The target is a winged helix-turn-helix domain-containing protein from Burkholderiaceae, possibly a single domain of it. The site spans several strands and their neighbouring loops, with a small contribution from a helix near the C-terminus.

Target sequence: MQVEKQIQEADGSAWTALVRVQGVLYVASYVANRLSVRLGPYKHAPRRPRWAEEHVKRWAEQQIASLPADWICKHRELYE

The binder is a nanobody, starting from: QVQLVESGGGLVQPGGSLRLSCAASGFIIKVFDLNWVRQPPGKGLEWVSDILPGGILITYADSVEGRFTIIRDNDKKMVYLQMTSLKTEDTAVYYCARGNPDAPNPHDVRAMRYEGQGTQVTVSS

Predicted structure:
């Protein structure tokens, strides 16, 4: 698993990361206390390991756990 | 209420340039994937470009790569599409739309919501 980039918005509104697993790109996003993991923007979904999304999610949970506590509460009122 | 209002379309000659704008309101723009989608005359919707939060990833359809540039300005709540080297096949109504995080294909134009009327781009001599 290769982490290619992470961005933490300075105002604490979002955390986003690009993670590659066996050549396949995933996007992890943490917004309004909600973590999502999805494929990168492929025209067609590439062939990929079934475990890869869960590994990205577990890694992302560890990164989010290290964020300041006041960051994760700042934007609880974000739109659904 | 969520609004995405497209503007900046017009009539241009082949090889010309044009900058489209999308004004966003009613949601926190910086945390969404933002897309440009177009509908050529008599054809279905065609994905053009997206830009992810923080600009972490920017992608283009093969047909526009190298000619179009997507830009987000979170402070002004704007998305832009800078178009150069325009061709007659770029003629379409252009829409901006938020990406659907639940869609299996992030570029699935049928899974997006179109909040504005779009803006017409016509490329002809």
């Amino acid at each position: 698993m290769q982490v290619e980039k992470q961005i933490q918005e300075a105002d604490g509104s979002a955390w986003t990361a690009l993670v590659r697993v066996q050549g396949v790109l995933y996007v992890a996003s943490y917004v309004a206390n909600r973590l999502s993991v999805r494929l990168g923007p492929y025209k067609h979904a590439p062939r990929r390991p079934r475990w890869a999304e869960e590994h990205v999610k577990r890694w992302a949970e560890q990164q989010i756990a290290s964020l300041p506590a006041d960051w994760i509460c700042k934007h609880r009122e974000l739109y659904e | 209420q969520v609004q995405l209002v497209e503007s900046g379309g017009g009539l241009v000659q082949p090889g010309g340039s044009l900058r489209l704008s999308c004004a966003a309101s009613g949601f926190i723009i910086k945390v969404f994937d933002l897309n440009w989608v177009r509908q050529p005359p008599g054809k279905g919707l065609e994905w053009v470009s997206d830009i992810l939060p923080g600009g972490i990833l920017i992608t283009y359809a093969d047909s526009v790569e190298g000619r179009f540039t997507i830009i987000r300005d979170n402070d002004k709540k704007m998305v832009y599409l800078q178009m150069t080297s325009l061709k007659t096949e770029d003629t379409a109504v252009y829409y901006c739309a938020r990406g659907n995080p639940d869609a299996p294909n992030p570029h699935d134009v049928r899974a997006m919501r179109y909040e504005g009327q779009g803006t017409q781009v016509t490329v002809s001599s």

Numbering runs sequentially along each chain, without an antibody scheme. Nothing here is measured: the structures are computed, and each substitution's effect is inferred from those predictions.

What do V31A and N105F do together? Binder Val31 rests against target Ser13, Ala14 and Val31, while Asn105 grazes target Tyr42 and Lys43.

Result: The pair is expected to enhance affinity and is kept. Ala31 gives up target Ala14, Phe105 brushes target Leu39, and binder Ile28 and Phe32 gain contact with target Tyr79 and Val31, respectively. Added nonpolar contact may help, but neither substitution can be credited alone.

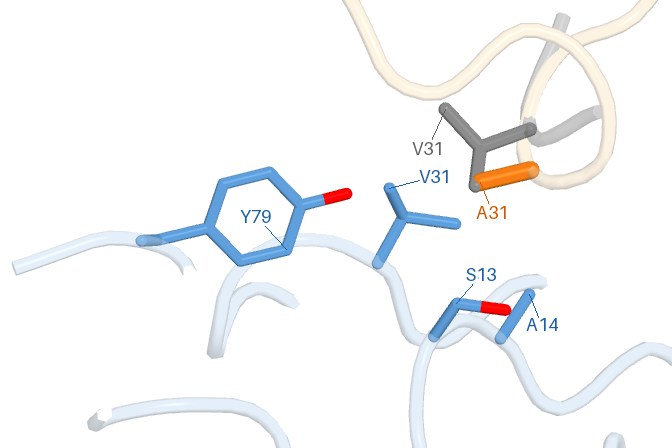
V31A beside target Ser13, Ala14, Val31 and Tyr79, with the old side chain gray, the new one orange and target residues blue. These views use one predicted model apiece and draw its polar contacts as dashes; the text follows the consensus of the predictions, so the two can differ.

What follows from I29F and H107T? Binder Ile29 has no stable target contact, and His107 lies against target Pro41.

Result: Predicted affinity is essentially unchanged, so neither is kept. Phe29 also finds no partner. Thr107 retains target Pro41 and hydrogen-bonds to the backbone of target Tyr42, without evident net benefit.

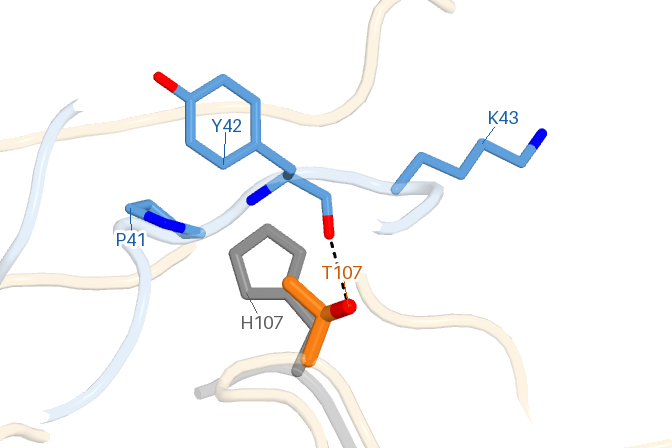
H107T with target Pro41, Tyr42 and Lys43.

How do L52I and D102Y fare? Binder Leu52 touches target Val27, and Asp102 forms a salt bridge with target Arg34.

Result: Affinity is expected to stay about level, and the best design so far stands. Ile52 preserves the hydrophobic contact. Tyr102 lies against target Arg34 and Ser36 and hydrogen-bonds to the arginine, perhaps compensating for the lost charge pair.

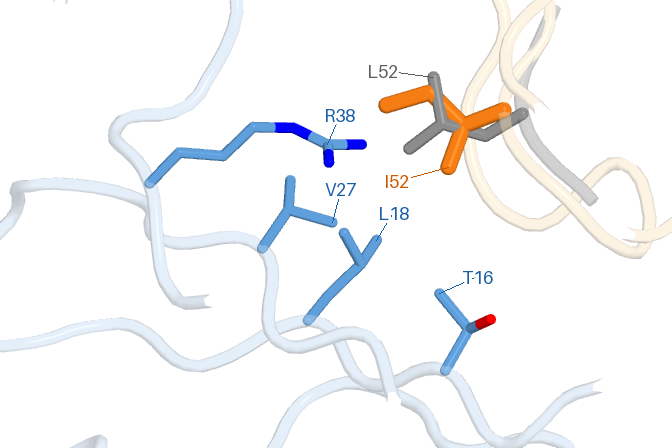
L52I among target Thr16, Leu18, Val27 and Arg38.

What happens with I28N, D33S and G54Q? Binder Ile28 contacts target Tyr79, Asp33 pairs with target Arg38, and Gly54 skims target Ile7 and Glu9.

Result: These substitutions are expected to reduce affinity and are dropped. Asn28 and Gln54 hydrogen-bond to target Tyr79 and Glu9, respectively, but Ser33 hardly reaches the arginine. The new polar contacts may not repay the loss of a salt bridge and a hydrophobic side chain.

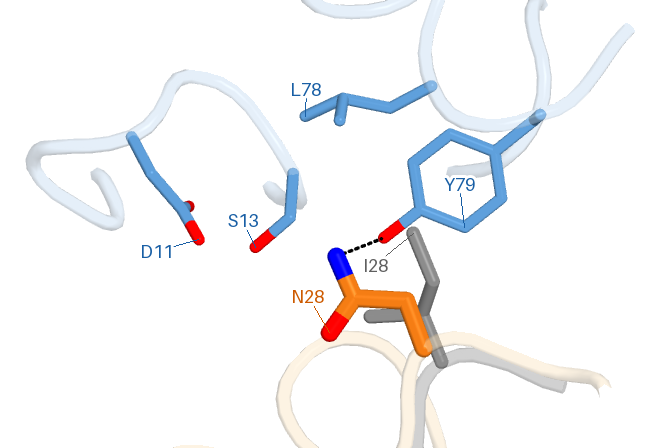
I28N near target Asp11, Ser13, Leu78 and Tyr79.

What about L52R and P106Q? Binder Leu52 sits on target Val27, and Pro106 lies along target Leu39, Gly40 and Pro41.

Result: Reduced affinity is expected, so neither stays. Gln106 hydrogen-bonds to the target backbone at Gly40 and Tyr42, but Arg52 brings a positive charge close to target Arg38. Repulsion and lost hydrophobic contact plausibly outweigh those bonds.

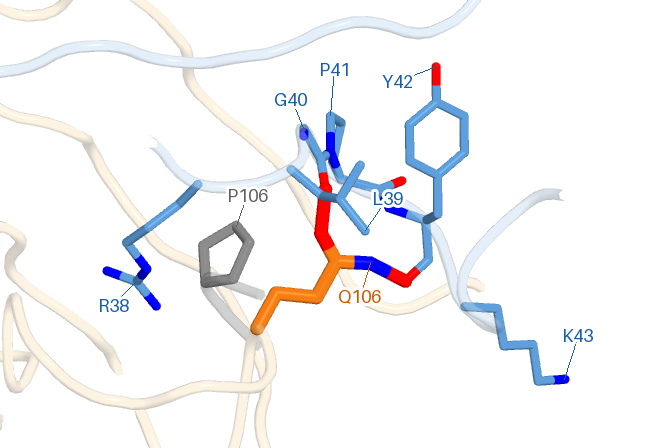
P106Q along the target stretch from Arg38 to Lys43.

What is the effect of A31V with R110E? Binder Ala31 touches target Ser13 and Val31, whereas Arg110 has no lasting target partner.

Result: Little change in affinity is expected, and neither is adopted. The restored valine regains target Ala14, while the contacts gained earlier by binder Ile28 and Phe32 disappear. This hints that Phe105 matters more in the first design, though R110E clouds the comparison.

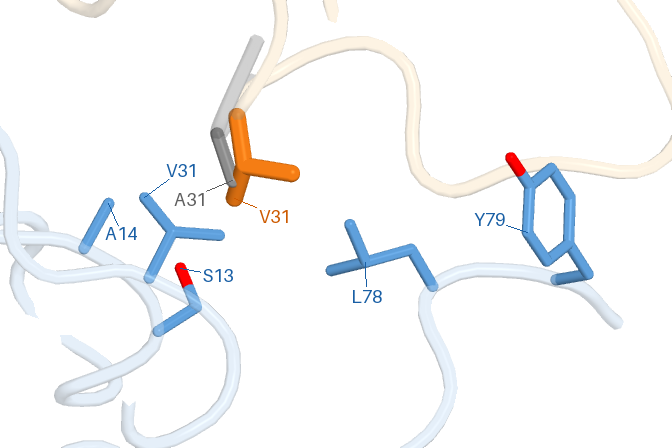
A31V with target Ser13, Ala14, Val31, Leu78 and Tyr79.

How does the binder respond to L52N and I56S? Its Leu52 meets target Val27, and its Ile56 spans target Lys5, Gln6, Ile7, Thr16 and Leu18.

Result: This design is expected to reduce affinity greatly and is discarded. It cannot be placed reliably on the target, so its contacts are unknown. Small polar side chains are probably a poor match for the hydrophobic groups on these strands.

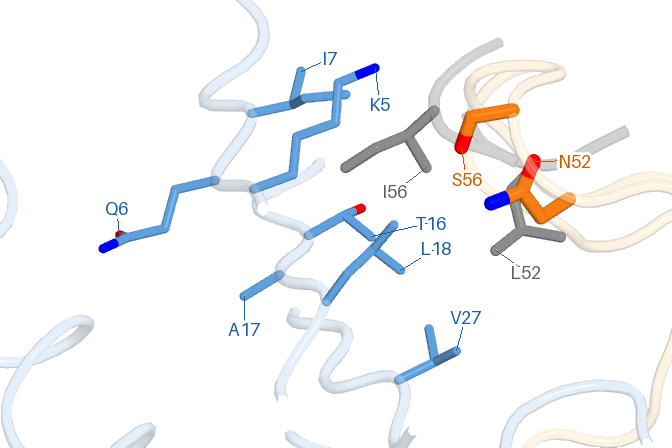
I56S and L52N with target Lys5, Ile7, Thr16, Leu18 and Val27.

What comes of P106T and H107T? Binder Pro106 contacts target Leu39 through Pro41, and His107 also touches that target proline.

Result: Enhanced affinity is expected, and both are carried forward. Thr106 only grazes target Arg38, and Thr107 has no consistent contact. Binder Pro104 now meets target Ser36 and hydrogen-bonds through its backbone to target Arg38, which loses its salt bridge with binder Asp33. Removing the proline may let the loop settle differently, especially as H107T brings no gain alongside I29F.

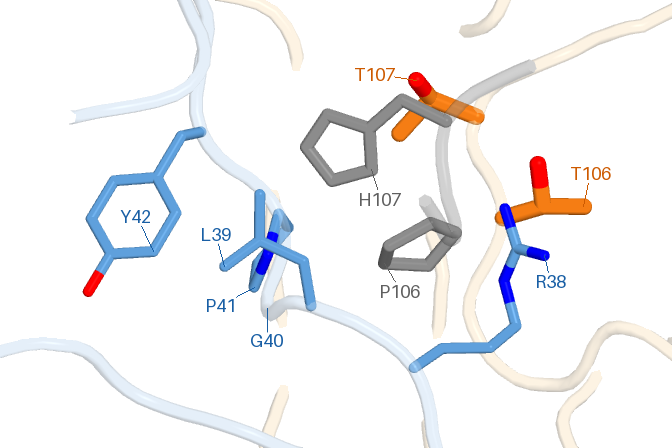
P106T and H107T beside target Arg38 through Tyr42.

Where do L52G and T59K lead? Binder Leu52 now lightly touches target Thr16, Leu18 and Val27, and Thr59 rests on target Pro41.

Result: A large reduction in affinity is expected, and the pair is rejected. No dependable binding arrangement emerges. Glycine removes hydrophobic bulk and lysine adds a long, charged side chain, and either could be responsible.

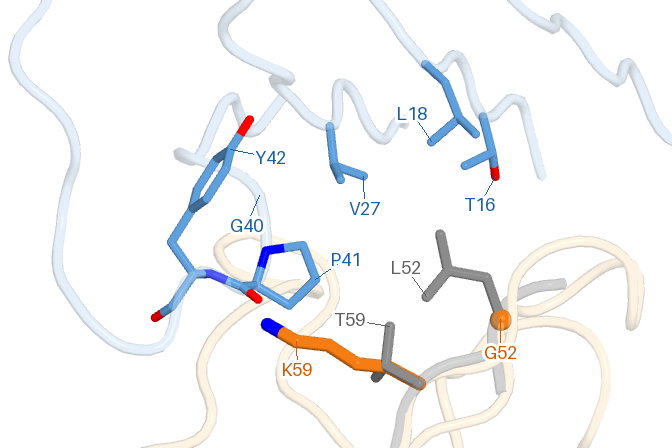
T59K and L52G laid onto the earlier design's pose, with target Thr16, Leu18, Val27 and Pro41.

What do F32Y, L34M and R110E bring? Binder Phe32 contacts target Val31 and Tyr79, while its Leu34 and Arg110 make no regular contact.

Result: Together they are expected to enhance affinity greatly, and all join the best design so far. Tyr32 keeps target Val31, while Met34 and Glu110 have no stable target partners. Binder Asp33 regains its salt bridge with target Arg38, the Asn100 backbone hydrogen-bonds to that arginine, and Asp102 hydrogen-bonds to target Ser36. Binder Pro104 releases both of those target residues. The benefit seems indirect, and the substituted residues' own contacts do not explain it.

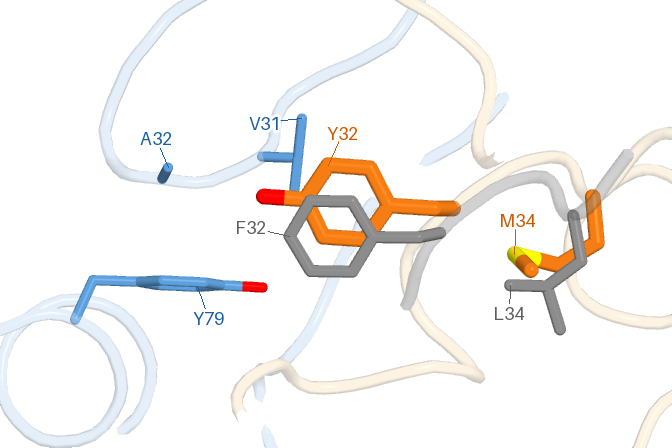
F32Y and L34M with target Val31, Ala32 and Tyr79.

How do K30T, D33E and L57Y compare? Binder Lys30 forms salt bridges with target Glu9 and Asp11, Asp33 pairs with target Arg38, and Leu57 touches target Leu18 and Pro41.

Result: They are expected to reduce affinity sharply and are set aside. Thr30 hydrogen-bonds to target Asp11 and Ser13, Glu33 loses its partner, and Tyr57 meets target Val27, Gly40 and Pro41 as the binder shifts. Losing charge pairs in separate places is a likely cause, though the bulkier tyrosine may contribute.

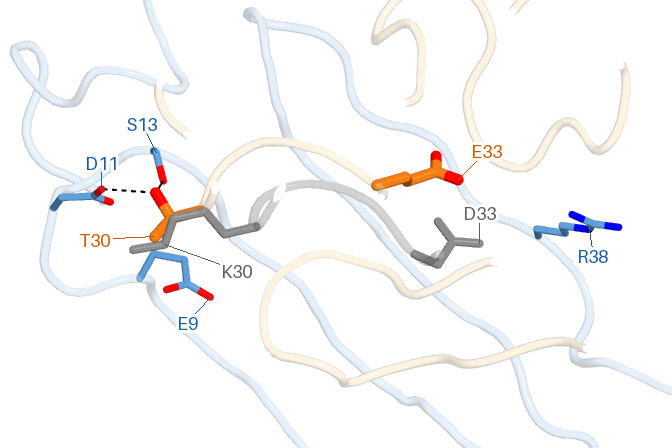
K30T and D33E with target Glu9, Asp11, Ser13 and Arg38.

What happens with T106I and T107Q? Binder Thr106 now contacts target Val27, Arg38 and Gly40 and shares a backbone hydrogen bond with target Leu39. Thr107 touches target Pro41.

Result: Expected affinity is much the same, so the threonines remain. Ile106 keeps the backbone bond and most of the packing, and Gln107 still meets the proline, which may explain the tolerance.

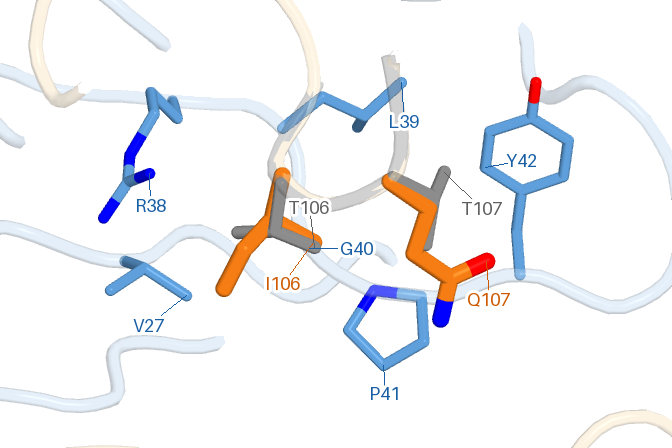
T106I and T107Q near target Val27 and Arg38 through Tyr42.

What about Y32T and P53Y? Binder Tyr32 leans on target Val31, and Pro53 just reaches target Ile7, Glu9 and Thr16.

Result: Much reduced affinity is expected, and neither is retained. Thr32 loses contact, while Tyr53 meets target Thr16, Ser29 and Val31 and hydrogen-bonds to the serine. Binder Ile56 and Asp102 lose their hydrogen bonds to target Lys5 and Ser36. Removing one aromatic ring and inserting another in place of proline may unsettle the wider interface.

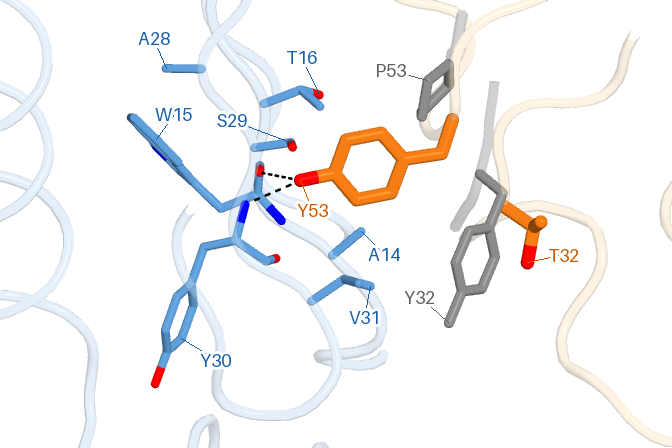
P53Y and Y32T with target Ala14 through Thr16 and Ala28 through Val31.

How do G99E and F105E fare? Binder Gly99 brushes target Arg38, and Phe105 lies against target Leu39 and Ala45.

Result: The pair is expected to reduce affinity and is left out. Glu99 forms a salt bridge with target Arg38, but binder Asn100 and Asp102 lose hydrogen bonds, and Glu105 no longer reaches target Ala45. A charge may suit that nonpolar patch poorly, and the new bridge may displace existing interactions.

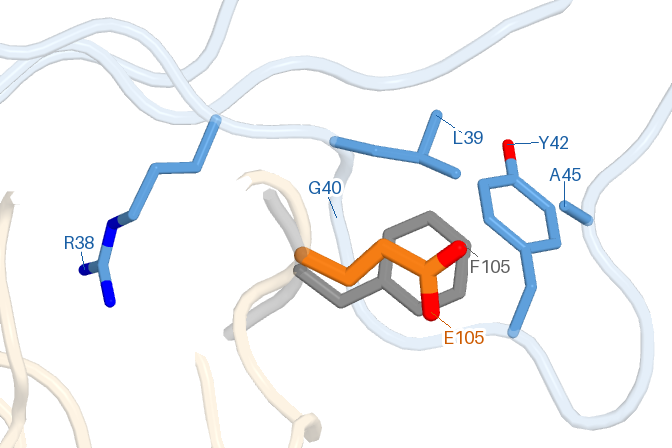
F105E with target Arg38, Leu39, Gly40, Tyr42 and Ala45.

What follows from A31V, T106V and T107Q? Binder Ala31 touches target Ser13, Thr106 engages target Val27 and Arg38 through Gly40, and Thr107 meets target Pro41.

Result: A reduction in affinity is expected, so none is kept. Val106 and Gln107 preserve those contacts, and the valine at binder position 31 adds target Ala14 and Val31. However, binder Ile28 loses target Leu78, and Lys30 loses its salt bridge with target Glu9. These losses may be the cost, although A31V with R110E is tolerated in an earlier setting.

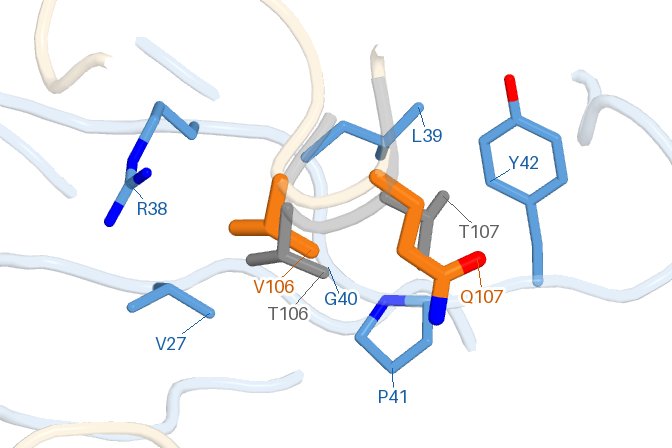
T106V and T107Q beside target Val27 and Arg38 through Tyr42.

What do P53N, I56M and T106Y do? Binder Pro53 grazes target Ile7, Glu9 and Thr16. Ile56 contacts target Ile7, Thr16 and Leu18, and Thr106 contacts target Val27, Arg38 and Gly40. Their backbones hydrogen-bond to target Lys5 and Leu39, respectively.

Result: This combination is expected to reduce affinity greatly and is dropped. Asn53 makes only faint contact. Met56 and Tyr106 touch more of the target, but both backbone hydrogen bonds vanish, suggesting that the longer side chains displace the main chain.

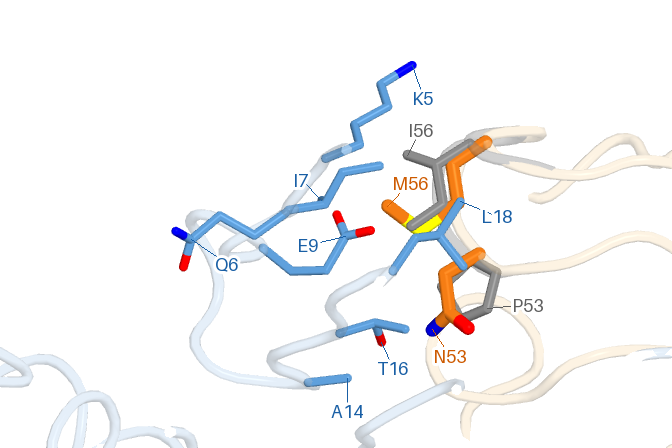
I56M and P53N with target Lys5, Ile7, Glu9, Thr16 and Leu18.

The best design overall carries V31A, F32Y, L34M, N105F, P106T, H107T and R110E. It is expected to have much higher affinity than the starting nanobody, and its interface is predicted with confidence.

Final sequence: QVQLVESGGGLVQPGGSLRLSCAASGFIIKAYDMNWVRQPPGKGLEWVSDILPGGILITYADSVEGRFTIIRDNDKKMVYLQMTSLKTEDTAVYYCARGNPDAPFTTDVEAMRYEGQGTQVTVSS

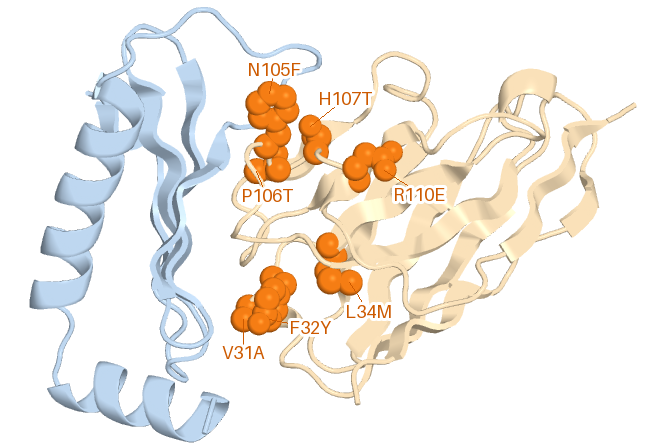
The final complex, with the target pale blue, the binder pale orange and side chains that differ from the start as orange spheres.

The predictions favor a binder that covers the target's strands with aliphatic side chains: leucine or isoleucine at position 52 against target Val27, with Ile56 and Leu57 around target Leu18. They also favor aromatic residues at binder positions 32 and 105, facing target Val31 and Leu39, and a hydrophobic Ile28 beside target Leu78 and Tyr79. Complementary charges surround this packing, with binder Lys30 at target Glu9 and Asp11, Asp33 at target Arg38, and Asp102 at target Arg34, although tyrosine appears tolerable at 102. Threonine or isoleucine at binder position 106 suits the backbone pairing with target Leu39.

Because the substitutions come in groups, the cautions are inferences. The predictions argue against polar residues or glycine at binder position 52, serine at 56, negative charge at 105, and replacing Pro53. They also disfavor adding side-chain contacts at the expense of the backbone hydrogen bonds made by binder positions 56 and 106.